# Mutating a helical minibinder against a CDGSH zinc finger protein

A loop aspartate is the only charged residue in a site otherwise made of tyrosines, aliphatic side chains and neutral residues. The site belongs to the target, a bacterial iron-binding zinc finger CDGSH type domain-containing protein, which a 66-residue minibinder meets with its first and third helices. Every structure and effect described here comes from a computer prediction of the interface, not from measurement.

Target sequence: MSDKAILADNKPIKVTLVQGQQYYFCCCGRSLAQPYCDGSHAKTDLKPKIFTAKKSGPVMLCRCKHSKNLPYCDGSHSQF

Starting binder: SPPSEEEWDEINMRMSIIIHQLPPREAVRLLRVLVRRLERVLRVDPNDVRARRLLGRMREVIRELQ

The two are predicted to dock like this:
Amino acid sequence: MSDKAILADNKPIKVTLVQGQQYYFCCCGRSLAQPYCDGSHAKTDLKPKIFTAKKSGPVMLCRCKHSKNLPYCDGSHSQF
Amino acid sequence: SPPSEEEWDEINMRMSIIIHQLPPREAVRLLRVLVRRLERVLRVDPNDVRARRLLGRMREVIRELQ
């Protein structure tokens, strides 16, 4: 049983959010529907980060899973 | 032609919302709509690895919900 995230990608992903919509961000790196949770975390000790978009529009979400500001990219991906 | 990155984002987002926000019967019904969309992608390009992997995952989730 793993409690560590794996690297899904070394680059963030640009997605468009809808204000008021609840999202399920993949923290474990295993989802096949990145950046969103597809339930693959169930075999790990990790859980999705649940968040509600405060504004509509494009954002950069983390796929390296090491951002200090999850789900948002903070540049940490550049270490990989 | 293959799906655009925007189309992939919509598919990924819809799968995630469906499985987390809808009761199992409704979720299965809508996941099957997405399965058919991915099956069309694979008919055009049978070697689309992203489509094949995601299709397999969707079918796995459908089995879990039934």

Each round mutates the baseline, meaning the best design so far, and is compared with it.

## Round 1: N12L, S16N, I19V, R57A

On binder helix 1, Asn12 and Ser16 hydrogen-bond to the target backbone at Gln34 and Cys37 respectively, and Ile19 touches target Asp38. Arg57, on helix 3, forms a salt bridge with that aspartate. The variant shows a large loss of predicted affinity and has no reliable pose. Lost polar contacts may be responsible, but no single mutation can be blamed.

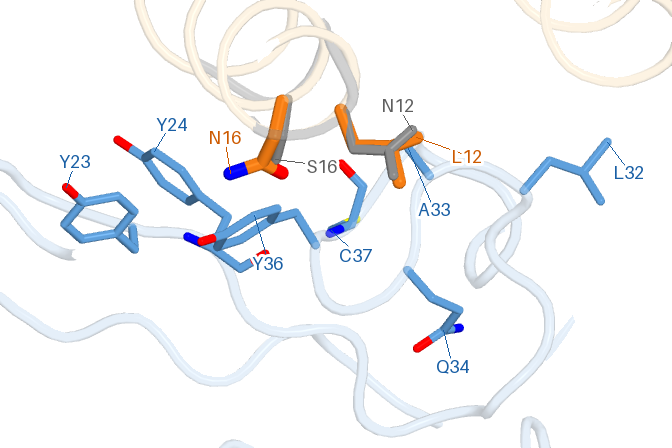
N12L and S16N overlaid on the baseline pose, with old side chains gray, new ones orange, and target residues, including Gln34, Tyr36 and Cys37, blue. Dashes in these pictures mark polar contacts in a single prediction; a bond that most other predictions lack is treated as absent in the text.

## Round 2: V61I

Binder Val61, on helix 3, only grazes target Asp38. Swap in V61I and the design is predicted to bind much like the baseline, which stays. Ile61 is equally peripheral, so its extra carbon probably has little to engage. Binder Met15 loses contact with Asp38 at no evident cost.

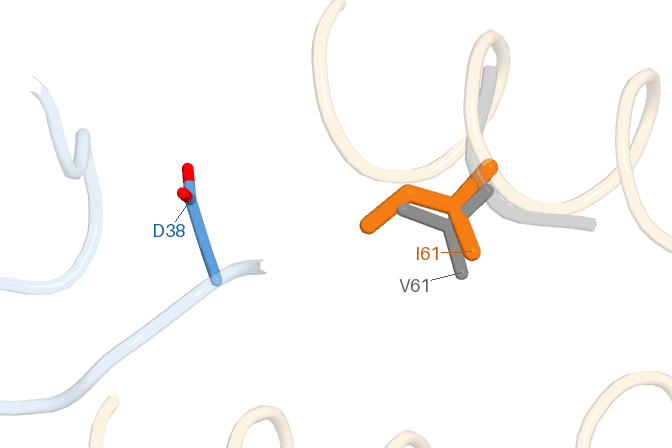
V61I beside target Asp38.

## Round 3: R57Y

Besides its salt bridge, binder Arg57 lies against target Leu32 and Asp38 and hydrogen-bonds to the Asp38 backbone. The sequence containing R57Y is predicted to bind more loosely. Tyr57 keeps the packing and bonds to the target backbone at Asp38 and Ser40, while binder Leu54 leaves target Ala33. The added hydrogen bond apparently cannot make up for the missing positive charge.

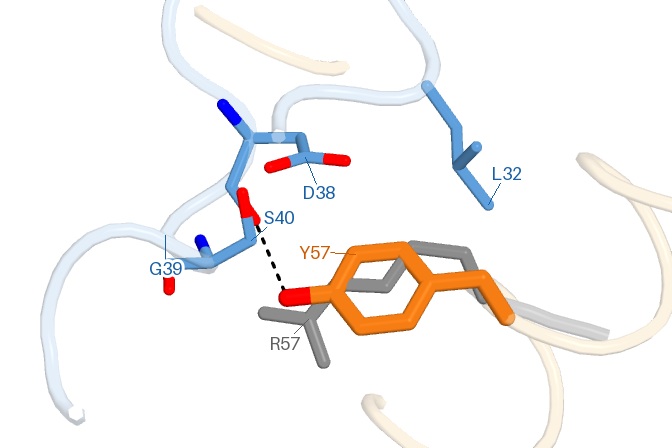
R57Y with target Leu32, Asp38 and Ser40.

## Round 4: S16F

Binder Ser16 sits against target Tyr36 while bonding to the Cys37 backbone. Modelling suggests that S16F severely hinders recognition of the target, and no dependable pose emerges. Phenylalanine lacks the hydroxyl and is probably too large for a position so near the target's main chain.

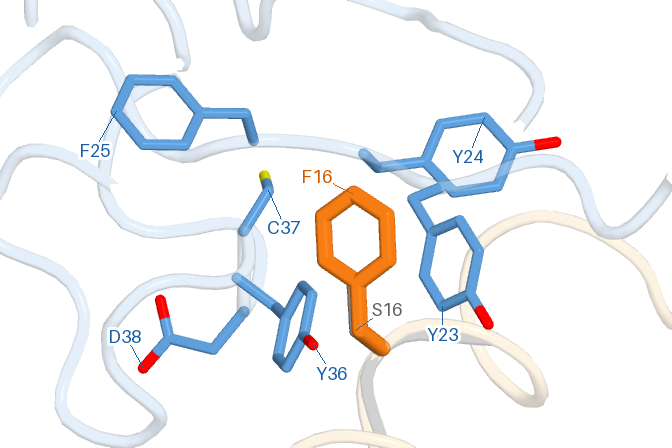
S16F overlaid on the baseline pose, near target Tyr24, Tyr36 and Cys37.

## Round 5: D9E

Binder Asp9, on helix 1, touches target Val15. With D9E, predicted affinity for the target improves, and the variant becomes the baseline. Glu9 retains Val15 and now both contacts and hydrogen-bonds to target Tyr36. The charge is unchanged, so the extra methylene likely helps by bringing the carboxylate within reach of the tyrosine.

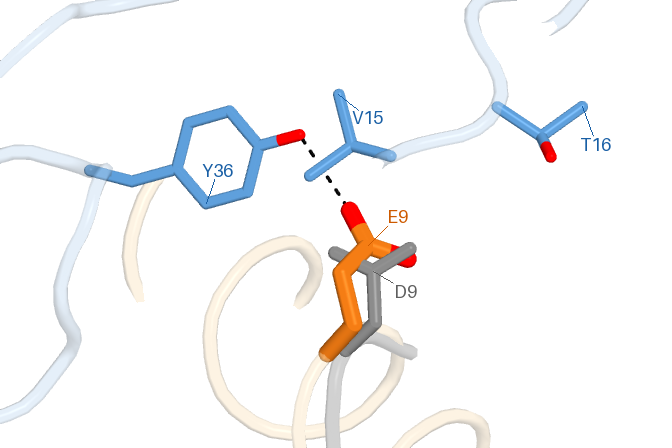
D9E with target Val15, Thr16 and Tyr36.

## Round 6: R53W

Binder Arg53, on helix 3, rests on target Leu32. R53W brings a large loss of predicted affinity, and the binder cannot be placed with confidence. A rigid indole may not fit where a flexible arginine can lie along the leucine.

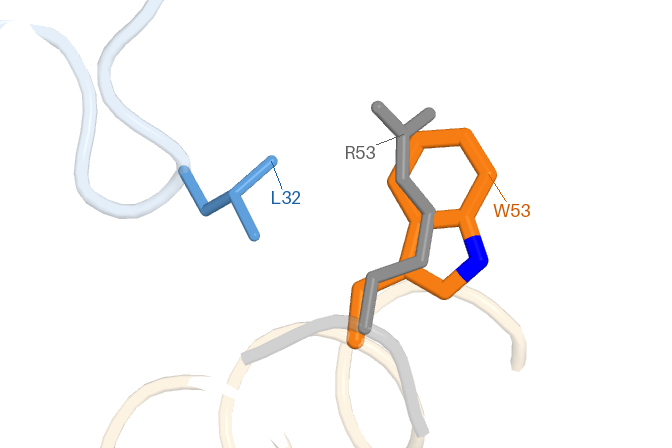
R53W beside target Leu32.

## Round 7: N12Y, M15D, I17M, Q21I

Along helix 1, Asn12 meets target Ala33 and Gln34, Met15 meets target Asp38, and Ile17 meets target Gln21. The binder's own Gln21 hydrogen-bonds to target Tyr24. Swap in all four mutations and the predicted result is a far weaker binder with no settled pose. Lost hydrogen bonds and a new acid beside Asp38 are plausible causes that this round cannot separate.

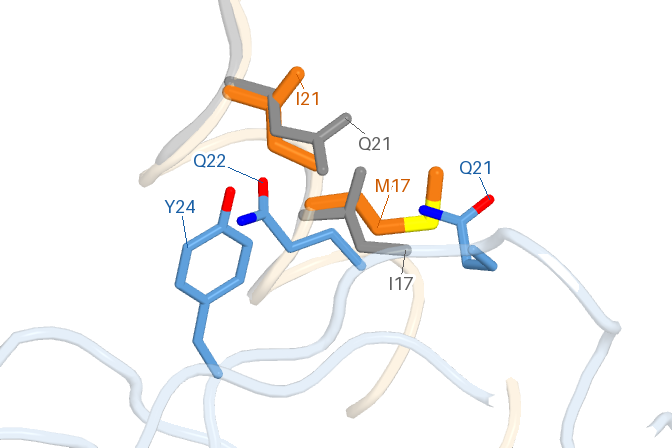
Q21I and I17M overlaid on the baseline pose, near target Gln21, Gln22 and Tyr24.

## Round 8: L54F

Binder Leu54, on helix 3, nestles against target Leu32 and Ala33. The sequence containing L54F is expected to bind more loosely. Phe54 touches the same residues, but binder Glu9 loses its packing and hydrogen bond with target Tyr36. The larger ring may shift the binder enough to disturb helix 1.

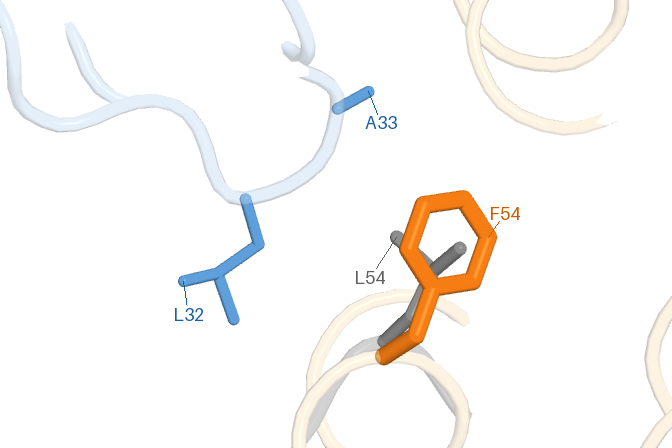
L54F with target Leu32 and Ala33.

## Round 9: L54V

L54V shortens the same binder leucine facing target Leu32 and Ala33. The model suggests that this hinders recognition. Val54 only brushes Leu32, and packing is also lost between binder Glu9 and target Tyr36 and between binder Met15 and target Asp38. Valine seems too short to cover this hydrophobic patch.

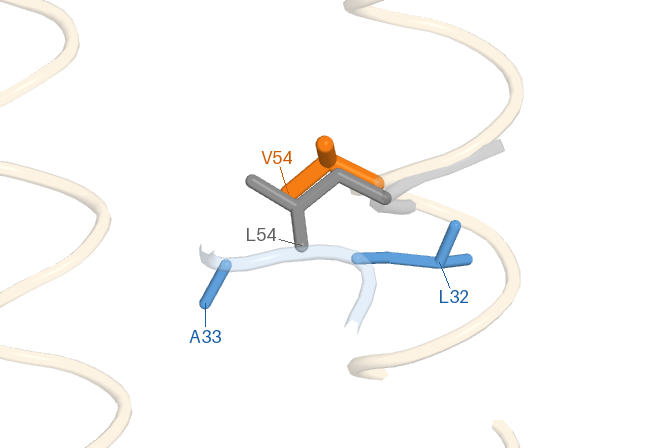
L54V with target Leu32 and Ala33.

## Round 10: R53F

R53F puts a phenyl ring where binder Arg53 meets target Leu32. Predicted affinity worsens sharply, leaving no trustworthy pose. Tryptophan behaves alike, which suggests that arginine's flexibility or charge matters, although its contact with a leucine does not explain so large an effect.

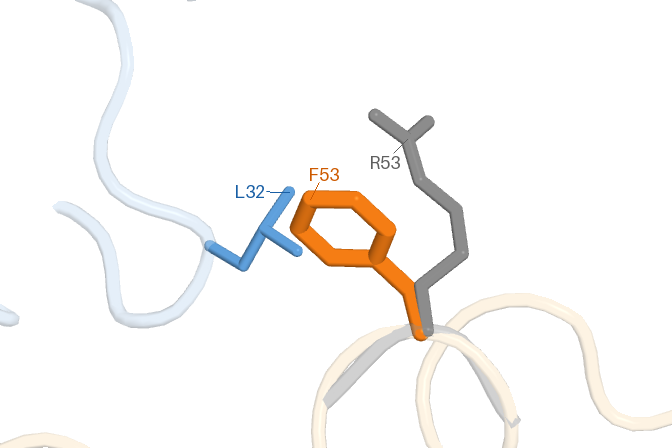
R53F overlaid on the baseline pose, beside target Leu32.

## Round 11: E9A, S16V, L54W, V61T

Binder Glu9 and Ser16 both touch target Tyr36, Leu54 covers target Leu32 and Ala33, and Val61 skims target Asp38. The variant suffers a large drop in predicted affinity, and its placement is uncertain. It removes hydrogen-bonding groups from helix 1 and adds bulk to helix 3, either of which could contribute.

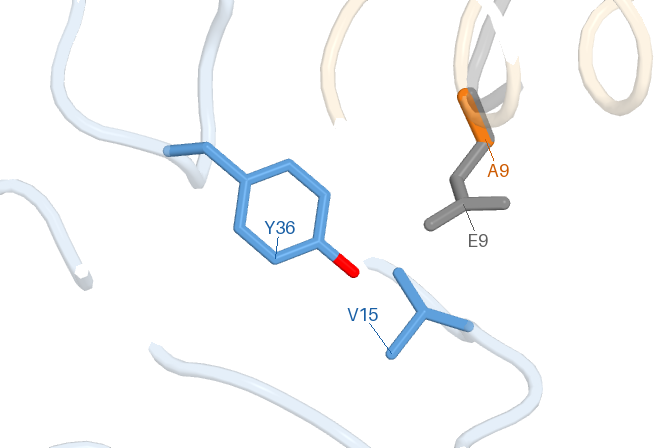
E9A overlaid on the baseline pose, near target Val15 and Tyr36.

## Round 12: N12G, M13F, H20T, V61A

Binder Asn12 bonds to target Gln34, Met13 lies on target Tyr23 and Tyr36, His20 meets target Tyr24 and Cys37, and Val61 grazes target Asp38. With these swapped, the binder ends up far weaker in the prediction.

Phe13 adds target Gln21 and Thr20 keeps histidine's partners, but Gly12 scarcely reaches target Ala33 and Ala61 makes no lasting contact. Elsewhere the binder loses the packing of Glu9 on Tyr36 and of Ile17 on target Gln21, as well as its hydrogen bond to Tyr24. Helix 1 seems less well seated, though the cause is not isolated.

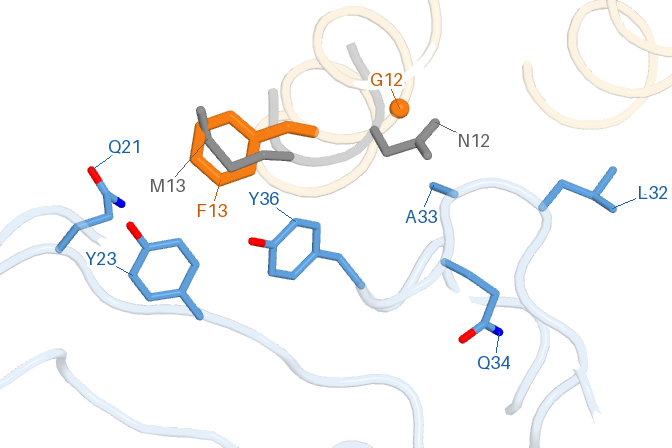
M13F and N12G with target Tyr23, Ala33, Gln34 and Tyr36.

## Round 13: R57W

R57W replaces the binder arginine that spans target Leu32 and Asp38. This sequence is computed to bind far more loosely, with no convincing pose. Like tyrosine, tryptophan offers the aspartate no positive charge, and its greater bulk may add to the penalty.

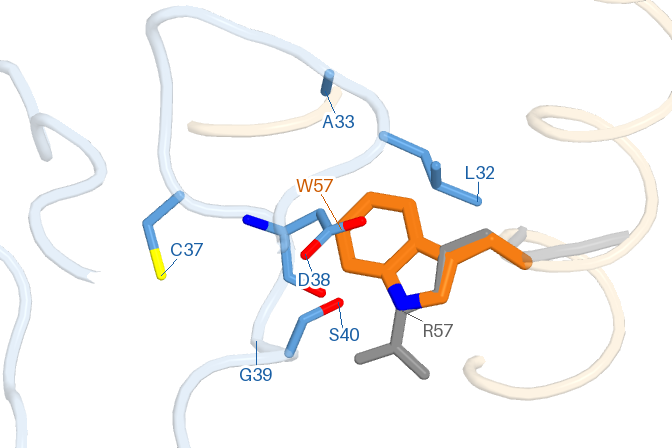
R57W overlaid on the baseline pose, near target Leu32, Asp38 and Ser40.

## Round 14: R57K

R57K exchanges that same salt-bridging arginine for another cation. Modelling suggests that recognition is essentially unaffected, and the baseline keeps arginine. Lys57 still lies against target Leu32 and Asp38 but shows neither the salt bridge nor the backbone hydrogen bond. A flexible, positive side chain near Asp38 may therefore matter more than those particular bonds.

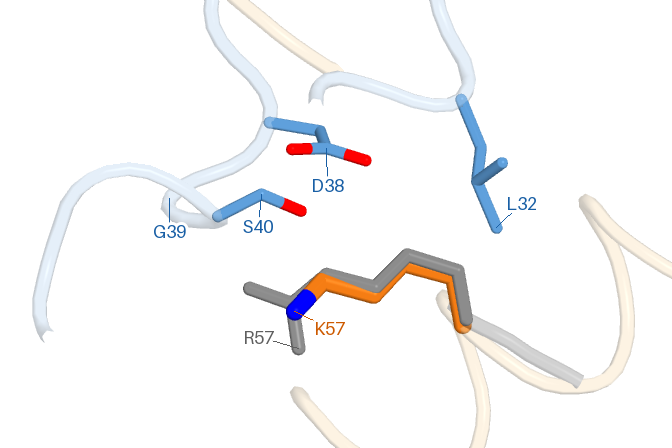
R57K with target Leu32 and Asp38.

## Round 15: M13Q

Binder Met13, on helix 1, leans on target Tyr23 and Tyr36. With M13Q, predicted affinity improves, and the mutation joins the baseline. Gln13 keeps both tyrosine contacts and hydrogen-bonds to Tyr36 and the target's Thr16 backbone, while binder Glu9 stops packing against Tyr36. Glutamine probably suits the spot by offering a polar tip on a chain of about methionine's length.

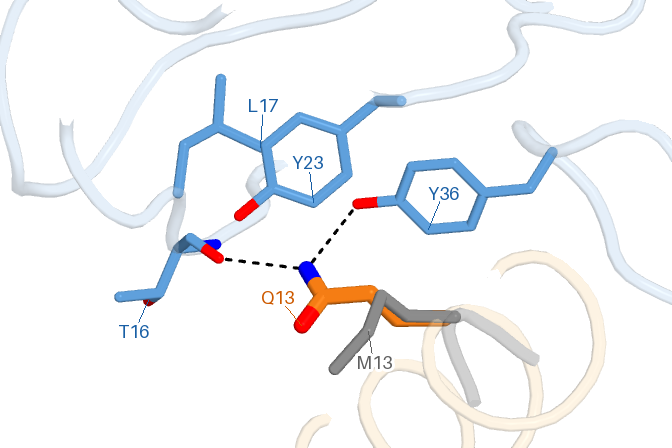
M13Q with target Thr16, Tyr23 and Tyr36.

## Round 16: E10R, I17M, D48S, M58I

Binder Ile17 touches target Gln21 and Tyr23, whereas Glu10 on helix 1, Asp48 in a loop and Met58 on helix 3 have no consistent target partner. The variant gains predicted affinity, and all four mutations are carried forward. None of the new residues steadily touches the target. Binder Glu9 regains its packing on target Tyr36, and Gln13 loses its hydrogen bonds. The contacts do not explain the gain, and no single mutation can be credited.

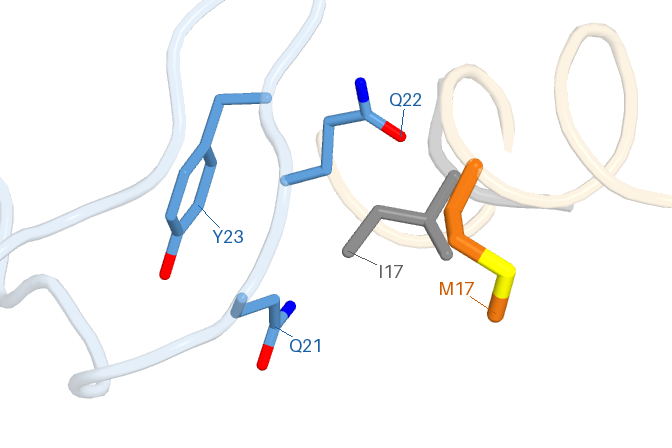
I17M with target Gln21, Gln22 and Tyr23.

## Round 17: R57D

Binder Arg57 still pairs with target Asp38. Swap in R57D and the binder is predicted to be much weaker, without a credible pose. The short, negative side chain probably repels Asp38 and offers little to target Leu32.

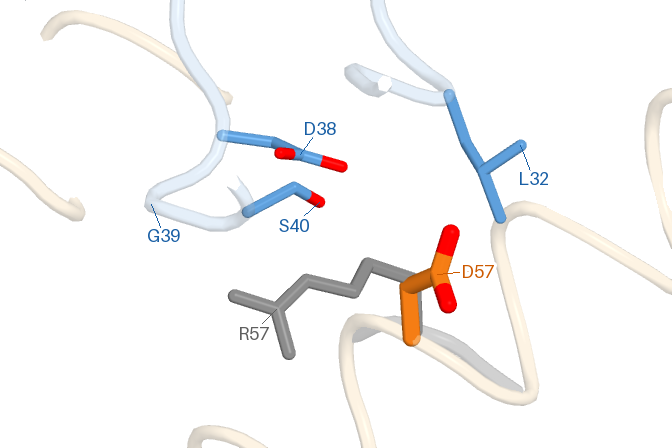
R57D overlaid on the baseline pose, near target Leu32 and Asp38.

## Round 18: S16Y

S16Y replaces the binder serine that adjoins target Tyr36 and bonds to the Cys37 backbone. The resulting sequence is predicted to bind far more loosely, and its pose is unresolved. Tyrosine has a hydroxyl, but carries it much farther out, on a ring that likely crowds the target as phenylalanine would.

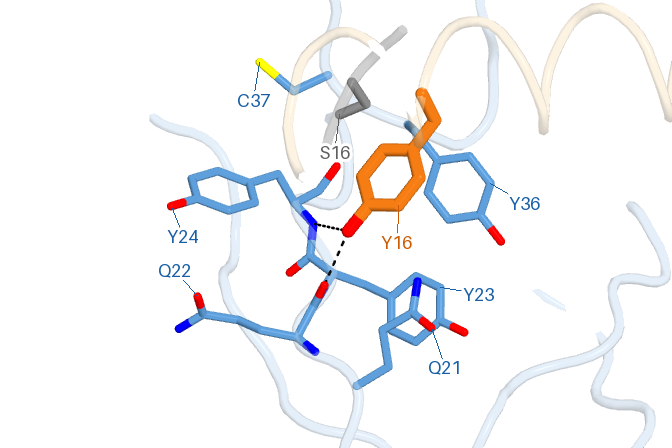
S16Y with target Tyr23, Tyr24, Tyr36 and Cys37.

## Round 19: E9D

E9D restores the original aspartate where binder Glu9 touches target Val15 and bonds to Tyr36. The model suggests little change in recognition, so Glu9 stays. Asp9 keeps Val15 and now hydrogen-bonds to Tyr36 and the target's Thr16 backbone. Binder Gln13 regains its bonds to both, and Asn12 picks up contact with Tyr36. In this background either acid reaches the tyrosine, which may be why the advantage seen in round 5 disappears.

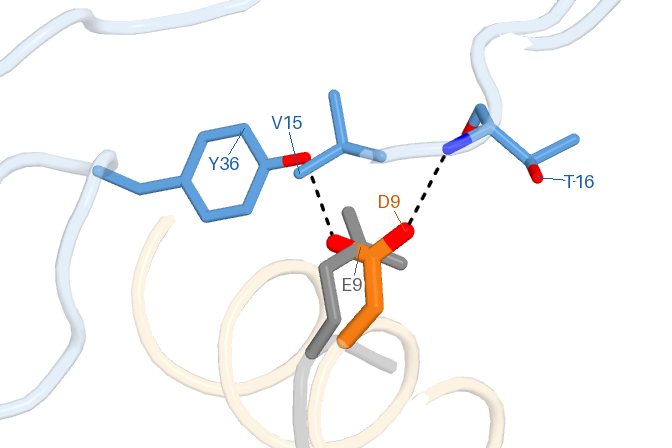
E9D with target Val15, Thr16 and Tyr36.

## The resulting design

The best design is the baseline from round 16, carrying D9E, E10R, M13Q, I17M, D48S and M58I. It is predicted to bind far better than the starting binder, with a confidently modelled interface.

Final binder: SPPSEEEWERINQRMSMIIHQLPPREAVRLLRVLVRRLERVLRVDPNSVRARRLLGRIREVIRELQ

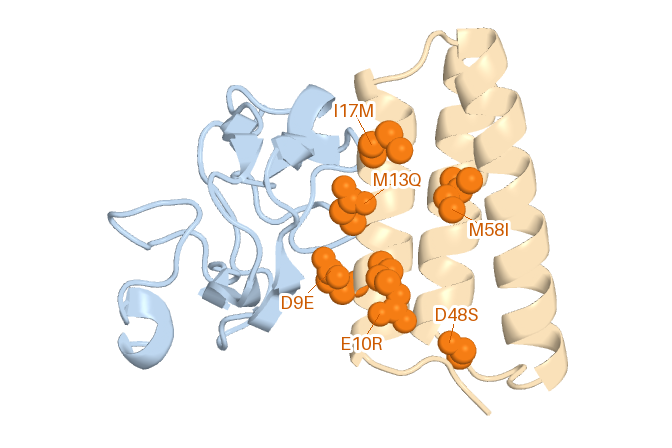
The whole final complex, with the target pale blue, the binder pale orange, and side chains that differ from the start shown as orange spheres.

## What this target wants from a binder

On binder helix 1, the predictions favor polar side chains around target Tyr36: an acid at position 9 that can hydrogen-bond to it, and glutamine at 13, lying against it and Tyr23. Position 16 favors a small serine bonded to the target's Cys37 backbone. Binder Asn12, Met15, Ile19, His20 and Gln21 complete this face, but they change only in combinations, so their individual needs remain open.

On helix 3, the predictions favor a long, positive side chain at 57, either arginine or lysine, facing target Asp38. Target Leu32 is best served by arginine at 53 and leucine at 54, while peripheral position 61 accepts valine or isoleucine. They disfavor aromatic rings at 16, 53 and 57, an acid at 57, and both the larger phenylalanine and the smaller valine at 54.